Substitutions in a minibinder against a DUF2188 domain-containing protein

The target was the DUF2188 domain-containing protein from Azospirillum sp. TSO22-1.

Target sequence: MRPVGLPGGDKDGSLRTELAFFVVERSGGWLVRADGFVYGPYASFILALHGAVHEAQAAGDCGFASLVLVQSSGGQPYEAAWTYGRDPYPFADAP

Starting binder sequence: SKKAREFLRSRQRLGNPKAFFSSLLAYFKTKEGYERGKKIGEEFLEHFKKVDPELYEIIKEKFEDILEEFRENGPSEELMKKIEETIKEFQ

Structure prediction before any mutation:
Amino acid sequence: MRPVGLPGGDKDGSLRTELAFFVVERSGGWLVRADGFVYGPYASFILALHGAVHEAQAAGDCGFASLVLVQSSGGQPYEAAWTYGRDPYPFADAP
Amino acid sequence: SKKAREFLRSRQRLGNPKAFFSSLLAYFKTKEGYERGKKIGEEFLEHFKKVDPELYEIIKEKFEDILEEFRENGPSEELMKKIEETIKEFQ
Repeated sequence: MRPVGLPGGDKDGSLRTELAFFVVERSGGWLVRADGFVYGPYASFILALHGAVHEAQAAGDCGFASLVLVQSSGGQPYEAAWTYGRDPYPFADAP
Repeated sequence: SKKAREFLRSRQRLGNPKAFFSSLLAYFKTKEGYERGKKIGEEFLEHFKKVDPELYEIIKEKFEDILEEFRENGPSEELMKKIEETIKEFQ
């Protein structure tokens, strides 16, 4: 019996550990957090987002199921902003 | 997980110039992306000025050269190649 919704866990010949990069606003700027590690501070949301996507791409190239989650408004659920293998790299937001 | 922590421990925690210049490949594909890419680059330079002043000077020179190429000739294959070459200098 397989758990529903586990990414990469059902694929033949490979297991993928999920690695999520969270872009969050904290006092002193914007941060990127992943599994207890912290990057930043960044001066703006968009700088933090680009940093997170760069790291998520590197993680994906190393075999992780990586994605970037953002919380651009306090109290809101995190939203997926970029997923390795789905979204293009390099990343750009809309002009 | 332990694999994720090993990967993350090997990564530099400061902003990566490679990530910055890579973003310009996307923004500078169109004239409409110029102002956004320029603004983001200026913010990134201010960050690097604080955290690595010697690297800041190198990044600034490369960024200004890319901006001047864009202002003179707009988006082009030559501009993209210049950005890609710049990315390769930061390993």

All structures and outcomes here were computed predictions, and none was confirmed by experiment.

1. R11Q changed a binder loop arginine that formed a salt bridge with target E55. Following this substitution, the target was predicted to be bound about as well as by the starting design, which remained the incumbent, or best design so far. Q11 still lay against E55, and binder L14 gained a contact there, so these contacts may have made up for the lost charge pair.

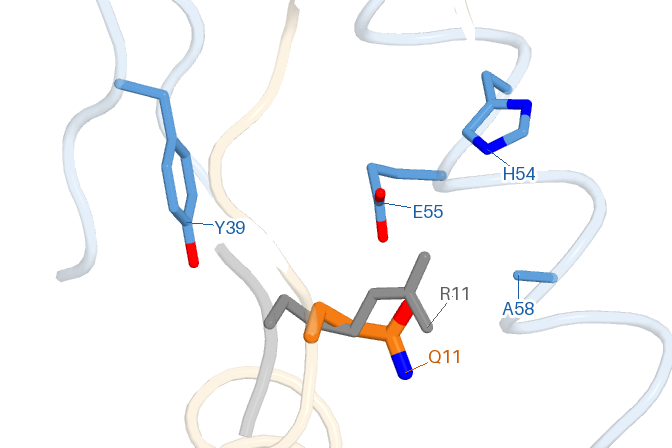
R11Q is shown with the old side chain gray, the new one orange, and target Y39, H54, E55 and A58 blue. Each close-up shows one of several predicted models, with close polar atoms joined by dashes; the text counts only contacts that most of the models share.

2. L8E replaced a leucine in the binder's first helix that nestled among target L19, F21, A34, F37 and Y39. Applied to this binder, it was predicted to be detrimental to binding and was dropped. The variant could not be placed reliably on the target, probably because burying a carboxylate among nonpolar side chains strips it of water with little in return.

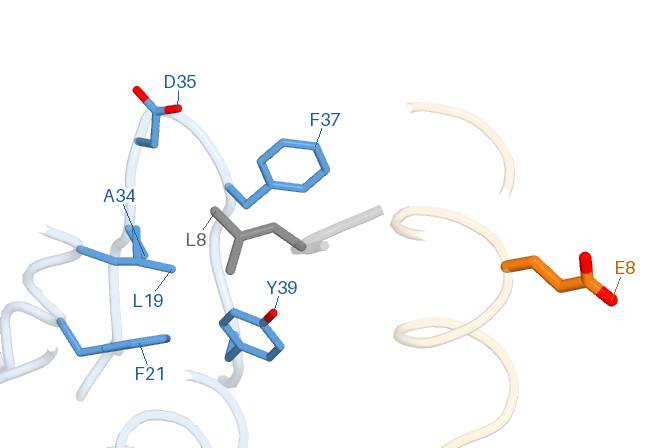
L8E is overlaid on the earlier design's pose, among target L19, F21, A34, F37 and Y39.

3. N16T altered a binder loop residue that hydrogen-bonded to target H54. Swapping in threonine was expected to leave a weaker binder, so N16 stayed. No dependable bound structure emerged. Threonine carries its polar group closer to the backbone and may have been unable to reach the histidine.

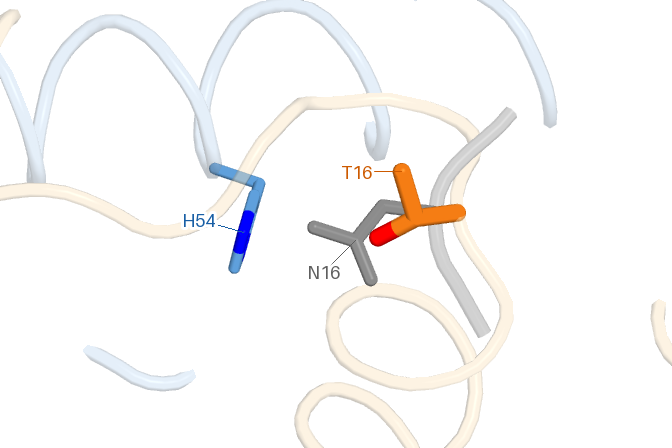
N16T is overlaid on the earlier design's pose, beside target H54.

4. A4Q lengthened a small residue in the binder's first helix that touched target L19 and F64. Benchmarked against the incumbent, the variant ranked lower for predicted binding and was set aside. Its placement was uncertain, but a long polar side chain plausibly fitted poorly against these hydrophobic neighbours.

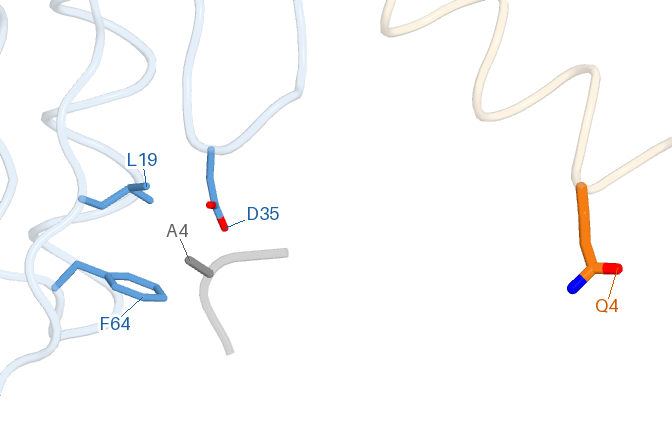
A4Q is overlaid on the earlier design's pose, near target L19, D35 and F64.

5. Y27D replaced a tyrosine in the binder's second helix that rested against target H50 and A92 and hydrogen-bonded to H50 and D93, including the D93 backbone. With this substitution, the binder was predicted to bind worse, and Y27 was kept. The new contacts could not be established. Aspartate probably lacked the reach to span these partners, and it may also have repelled target D93.

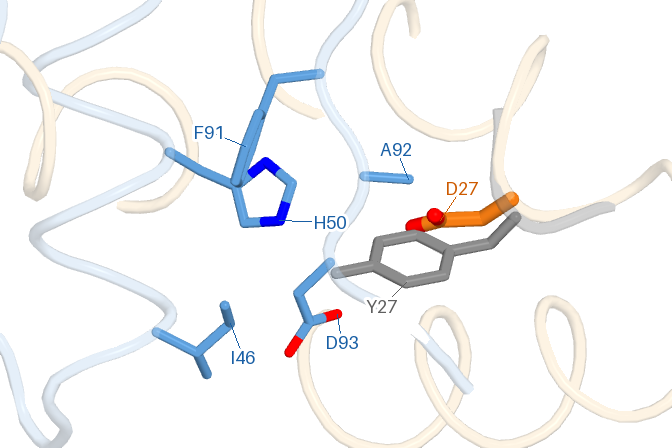
Y27D is overlaid on the earlier design's pose, near target H50, A92 and D93.

6. L8D put aspartate in place of the binder leucine lodged among target L19, F21, A34, F37 and Y39. The model suggested that this left affinity lower than before, and the incumbent stood. No trustworthy complex was obtained. As with glutamate, the likely cost was a charge in a hydrophobic patch.

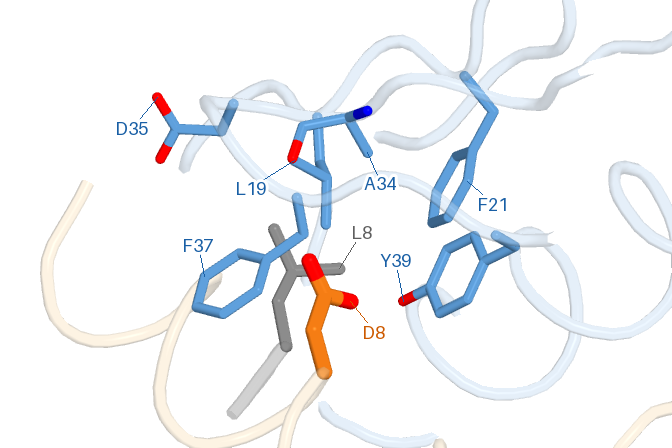
L8D is shown among target L19, F21, A34, F37 and Y39.

7. L8P placed proline at the same first-helix position of the binder, facing the same target patch. Following this substitution, the target was predicted to be bound worse than by the incumbent, so leucine remained. The binding arrangement was unresolved. Although nonpolar, proline is shorter than leucine and lacks a backbone amide hydrogen, so it may have both underfilled the patch and disturbed the helix.

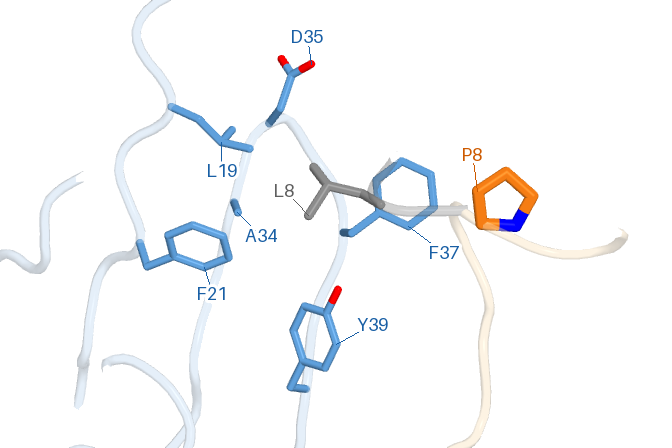
L8P is overlaid on the earlier design's pose, among target L19, F21, A34, F37 and Y39.

8. R11K exchanged the binder arginine paired with target E55 for another positive residue. It was predicted to be detrimental to binding and was discarded. There was no reliable structure to explain why. Since neutral glutamine had been tolerated, charge alone seemed not to decide the matter; arginine and glutamine share a flat hydrogen-bonding end group that lysine lacks.

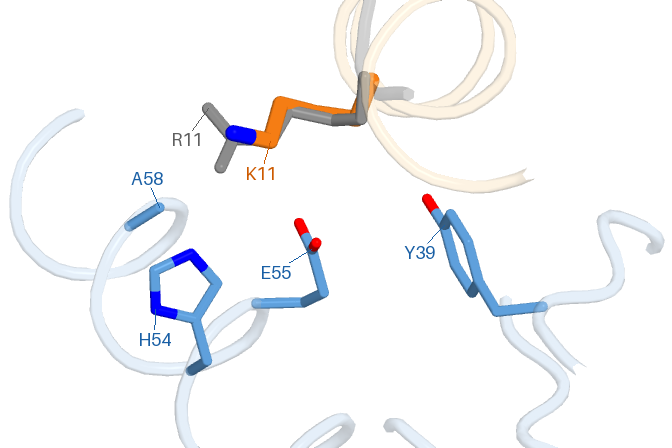
R11K is shown with target Y39, H54, E55 and A58.

9. K31P changed a residue in the binder's third helix that had no consistent contact with the target. Swapping in proline was predicted to make a far stronger binder, and the variant became the incumbent. P31 made no steady contact either, but binder R13 now met target F37, and binder H47 met target Y42. The effect was presumably indirect: proline often suits the beginning of a helix and may have steadied the fold in a useful shape.

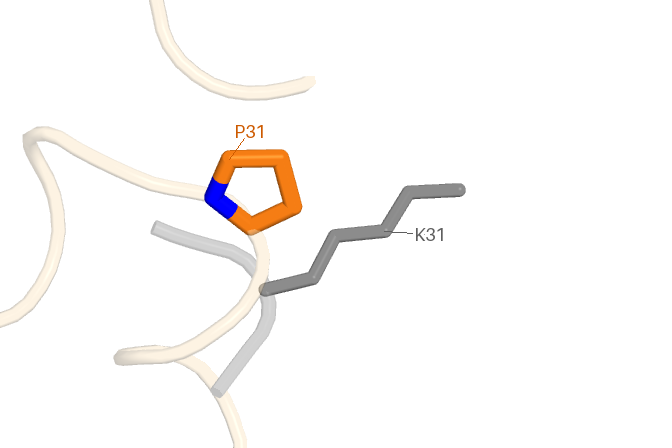
K31P is shown with no target residue close enough to be drawn.

10. R13F replaced a binder loop arginine that lay against target F37 and Y39. Benchmarked against the new incumbent, the variant ranked lower for predicted binding and was not kept. F13 touched target F21, Y39 and E55, while binder A4 gained a contact with target D35. Leaving F37 and setting a nonpolar ring beside acidic E55 may have cost more than the new contacts supplied.

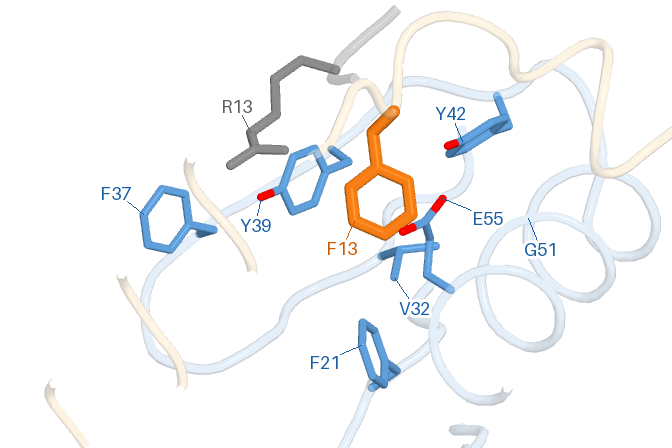
R13F is shown with target F21, F37, Y39 and E55.

11. H47N altered the histidine in the binder's third helix that leaned on target Y42. With asparagine there, the binder was predicted to bind far worse, so histidine stayed. The variant had no well-defined position on the target. A smaller amide perhaps could not replace the contact between histidine's ring and the tyrosine.

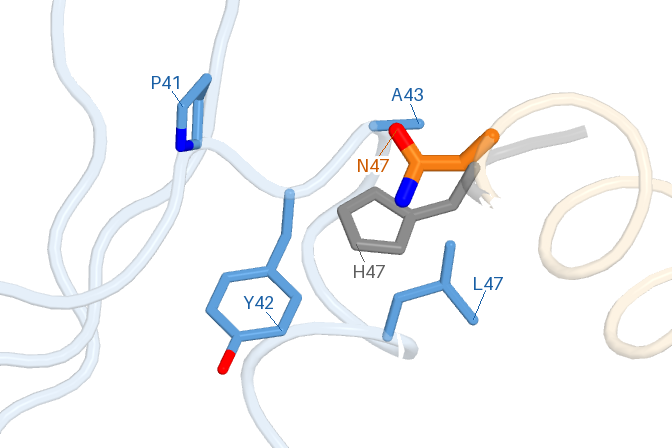
H47N is shown with target P41, Y42, A43 and L47.

12. R9W replaced an arginine in the binder's first helix that contacted target F37. The model suggested that this left affinity far lower than before, and the incumbent was unchanged. No new contacts could be assigned with confidence. A broad, rigid indole may not have fitted where a flexible arginine could lie along the target's ring.

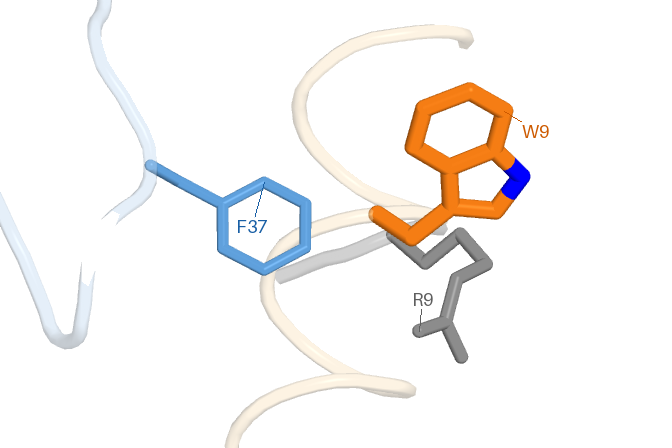
R9W is shown beside target F37.

13. R11E reversed the charge of the binder loop residue that touched target E55 and formed a salt bridge with it. Following this substitution, the target was predicted to be bound far worse than by the incumbent, and R11 was retained. The complex was too uncertain to interpret, but repulsion from E55 was a likely cause, since the similarly sized, neutral glutamine had been tolerated in the starting design.

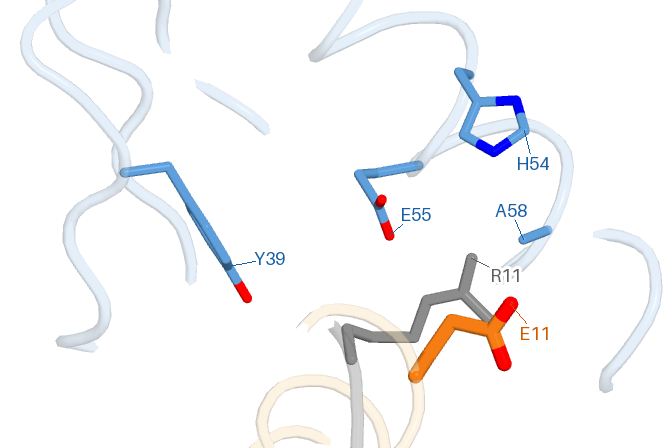
R11E is shown with target Y39, H54, E55 and A58.

14. A4P changed the alanine at the start of the binder's first helix, which in the incumbent touched target L19. Applied to this binder, it was predicted to be beneficial for binding and was carried forward with K31P. P4 contacted target T17, L19 and F64. Binder K2 took over from K3 against target F64, and binder F7 lost its contact with target L19. Unlike glutamine, the compact nonpolar ring seemed to fill the space without crowding it, at a point where a helix readily accepts proline.

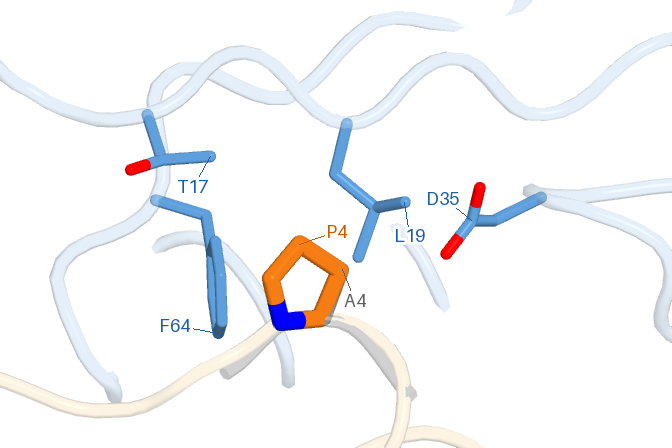
A4P is shown with target T17, L19, D35 and F64.

15. F44M replaced a phenylalanine in the binder's third helix that pressed against target L47 and H50. Swapping in methionine was predicted to give a far stronger binder, and it joined both prolines in the incumbent. M44 itself only grazed target L47. However, binder F20 gained contacts with target Y42 and L47, and the backbone of binder L8 formed a hydrogen bond to target Y39. Trading a rigid ring for a flexible chain may have let other parts of the binder settle closer.

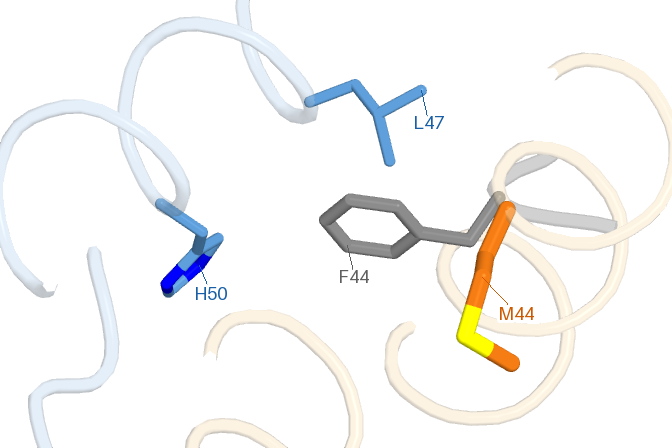
F44M is shown with target L47 and H50.

16. A19G removed a methyl group from the binder's second helix, where alanine sat against target H54. Benchmarked against the incumbent, the variant ranked far lower for predicted binding and was dropped. The G19 backbone hydrogen-bonded to H54, binder S23 hydrogen-bonded to target H50 and H54, and binder F7 regained target L19. Meanwhile, target Y39 lost its hydrogen bond with binder L8 and its contact with binder R11, and binder R13 left target F37. Glycine may have loosened the helix and shifted the interface in a way the added hydrogen bonds could not repay.

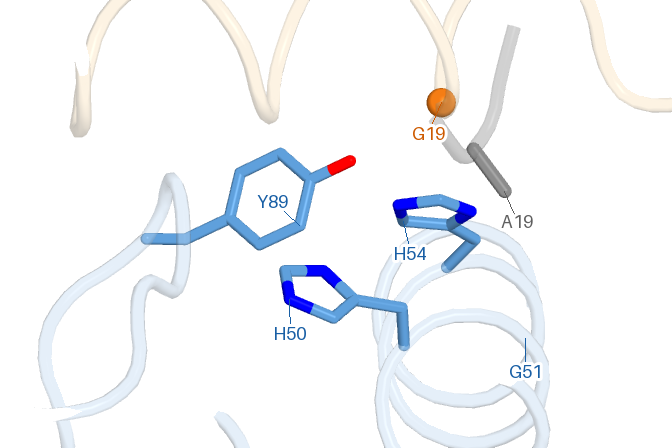
A19G is shown with target H50, G51, H54 and Y89.

17. K2G removed a lysine side chain near the binder's N terminus, where K2 touched target F64 and hydrogen-bonded to the backbone of target C62. With glycine there, the binder was predicted to bind about equally well, and the incumbent kept K2. G2 only brushed target T17 and F64, which suggested that the lysine's contacts contributed little.

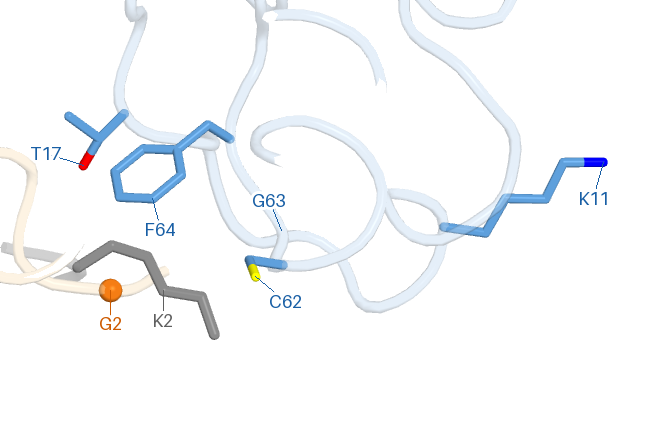
K2G is shown with target T17, C62, G63 and F64.

18. P4F put an aromatic ring in place of the binder proline that met target T17, L19 and F64. The model suggested that this left affinity far lower than before, so P4 stayed. No reliable bound arrangement was found. Taken with the glutamine result, this pointed to a size limit that admitted alanine and proline but excluded larger residues, polar or not.

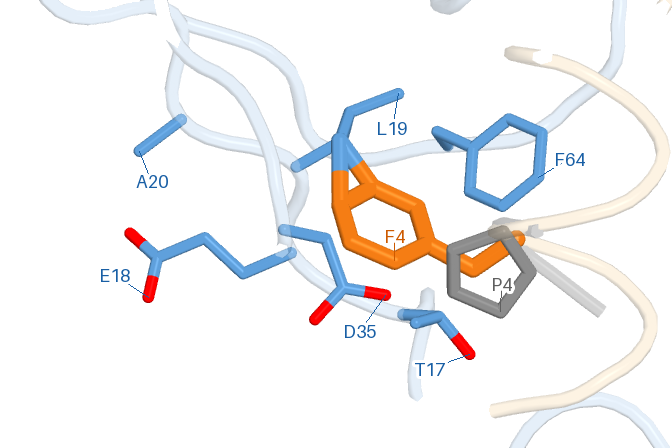
P4F is shown with target T17, L19, D35 and F64.

19. L8F enlarged the binder leucine that sat among target L19, F21, A34, F37 and Y39 and hydrogen-bonded to Y39 through its backbone. It was predicted to be roughly neutral for binding and was not adopted. F8 kept those neighbours and added target D35, but lost the hydrogen bond. Binder P4 exchanged target T17 and L19 for D35, binder R11 replaced R9 against target F37, and binder R13 hydrogen-bonded to the backbone of target V38. The patch apparently accepted a larger hydrophobic residue, with gains and losses about cancelling.

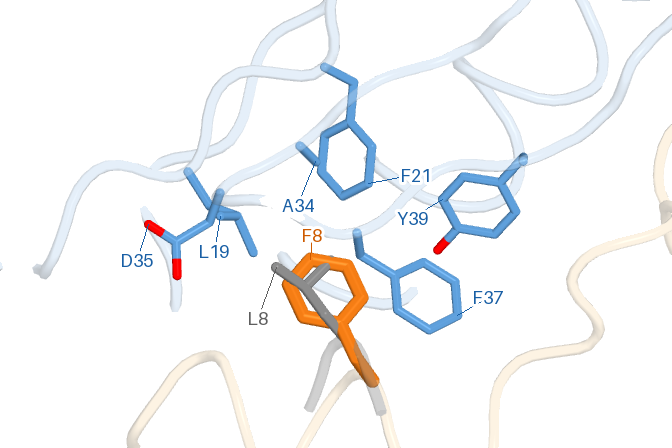
L8F is shown among target L19, F21, A34, D35, F37 and Y39.

The best design overall was the incumbent from trial 15, carrying A4P, K31P and F44M. It was predicted to bind far better than the starting design, and its interface was modelled with confidence.

Final binder sequence: SKKPREFLRSRQRLGNPKAFFSSLLAYFKTPEGYERGKKIGEEMLEHFKKVDPELYEIIKEKFEDILEEFRENGPSEELMKKIEETIKEFQ

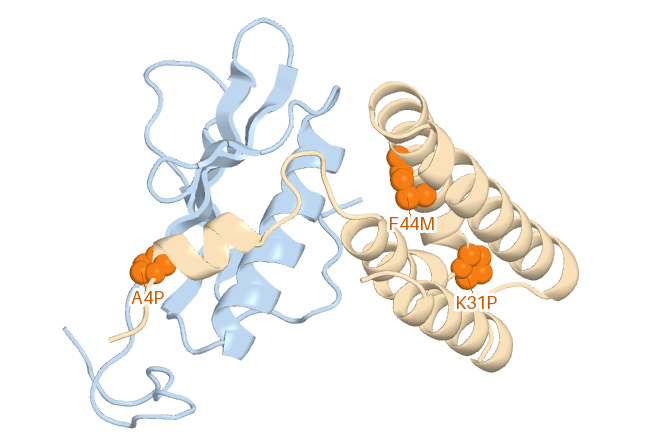
The whole final complex is shown with the target pale blue, the binder pale orange, and the side chains changed by A4P, K31P and F44M as orange spheres.

The predictions favored a binder that covered the target's hydrophobic patch of L19, F21, A34, F37 and Y39. Binder position 8 needed a substantial nonpolar side chain, leucine or phenylalanine, and position 4 a compact one, with proline the best of those tried. Binder R9 and R13 lay against the patch's aromatic rings and fared better than their aromatic replacements. Opposite target E55, binder position 11 suited arginine or, in the starting design, glutamine.

Along the target's helix and neighbouring loops, the predictions favored keeping binder A19 against target H54, binder Y27 between target H50 and D93, and binder H47 against target Y42. Binder N16 was also preferred to threonine, although its bond to H54 was absent from the final interface. Proline at binder position 31 and methionine at 44 gave the large predicted gains with little or no target contact of their own, probably by helping other residues into place.

The predictions argued against acidic residues or proline at binder position 8, large side chains at 4, lysine or glutamate at 11, glycine at 19, and small polar replacements for the rings at 27 and 47.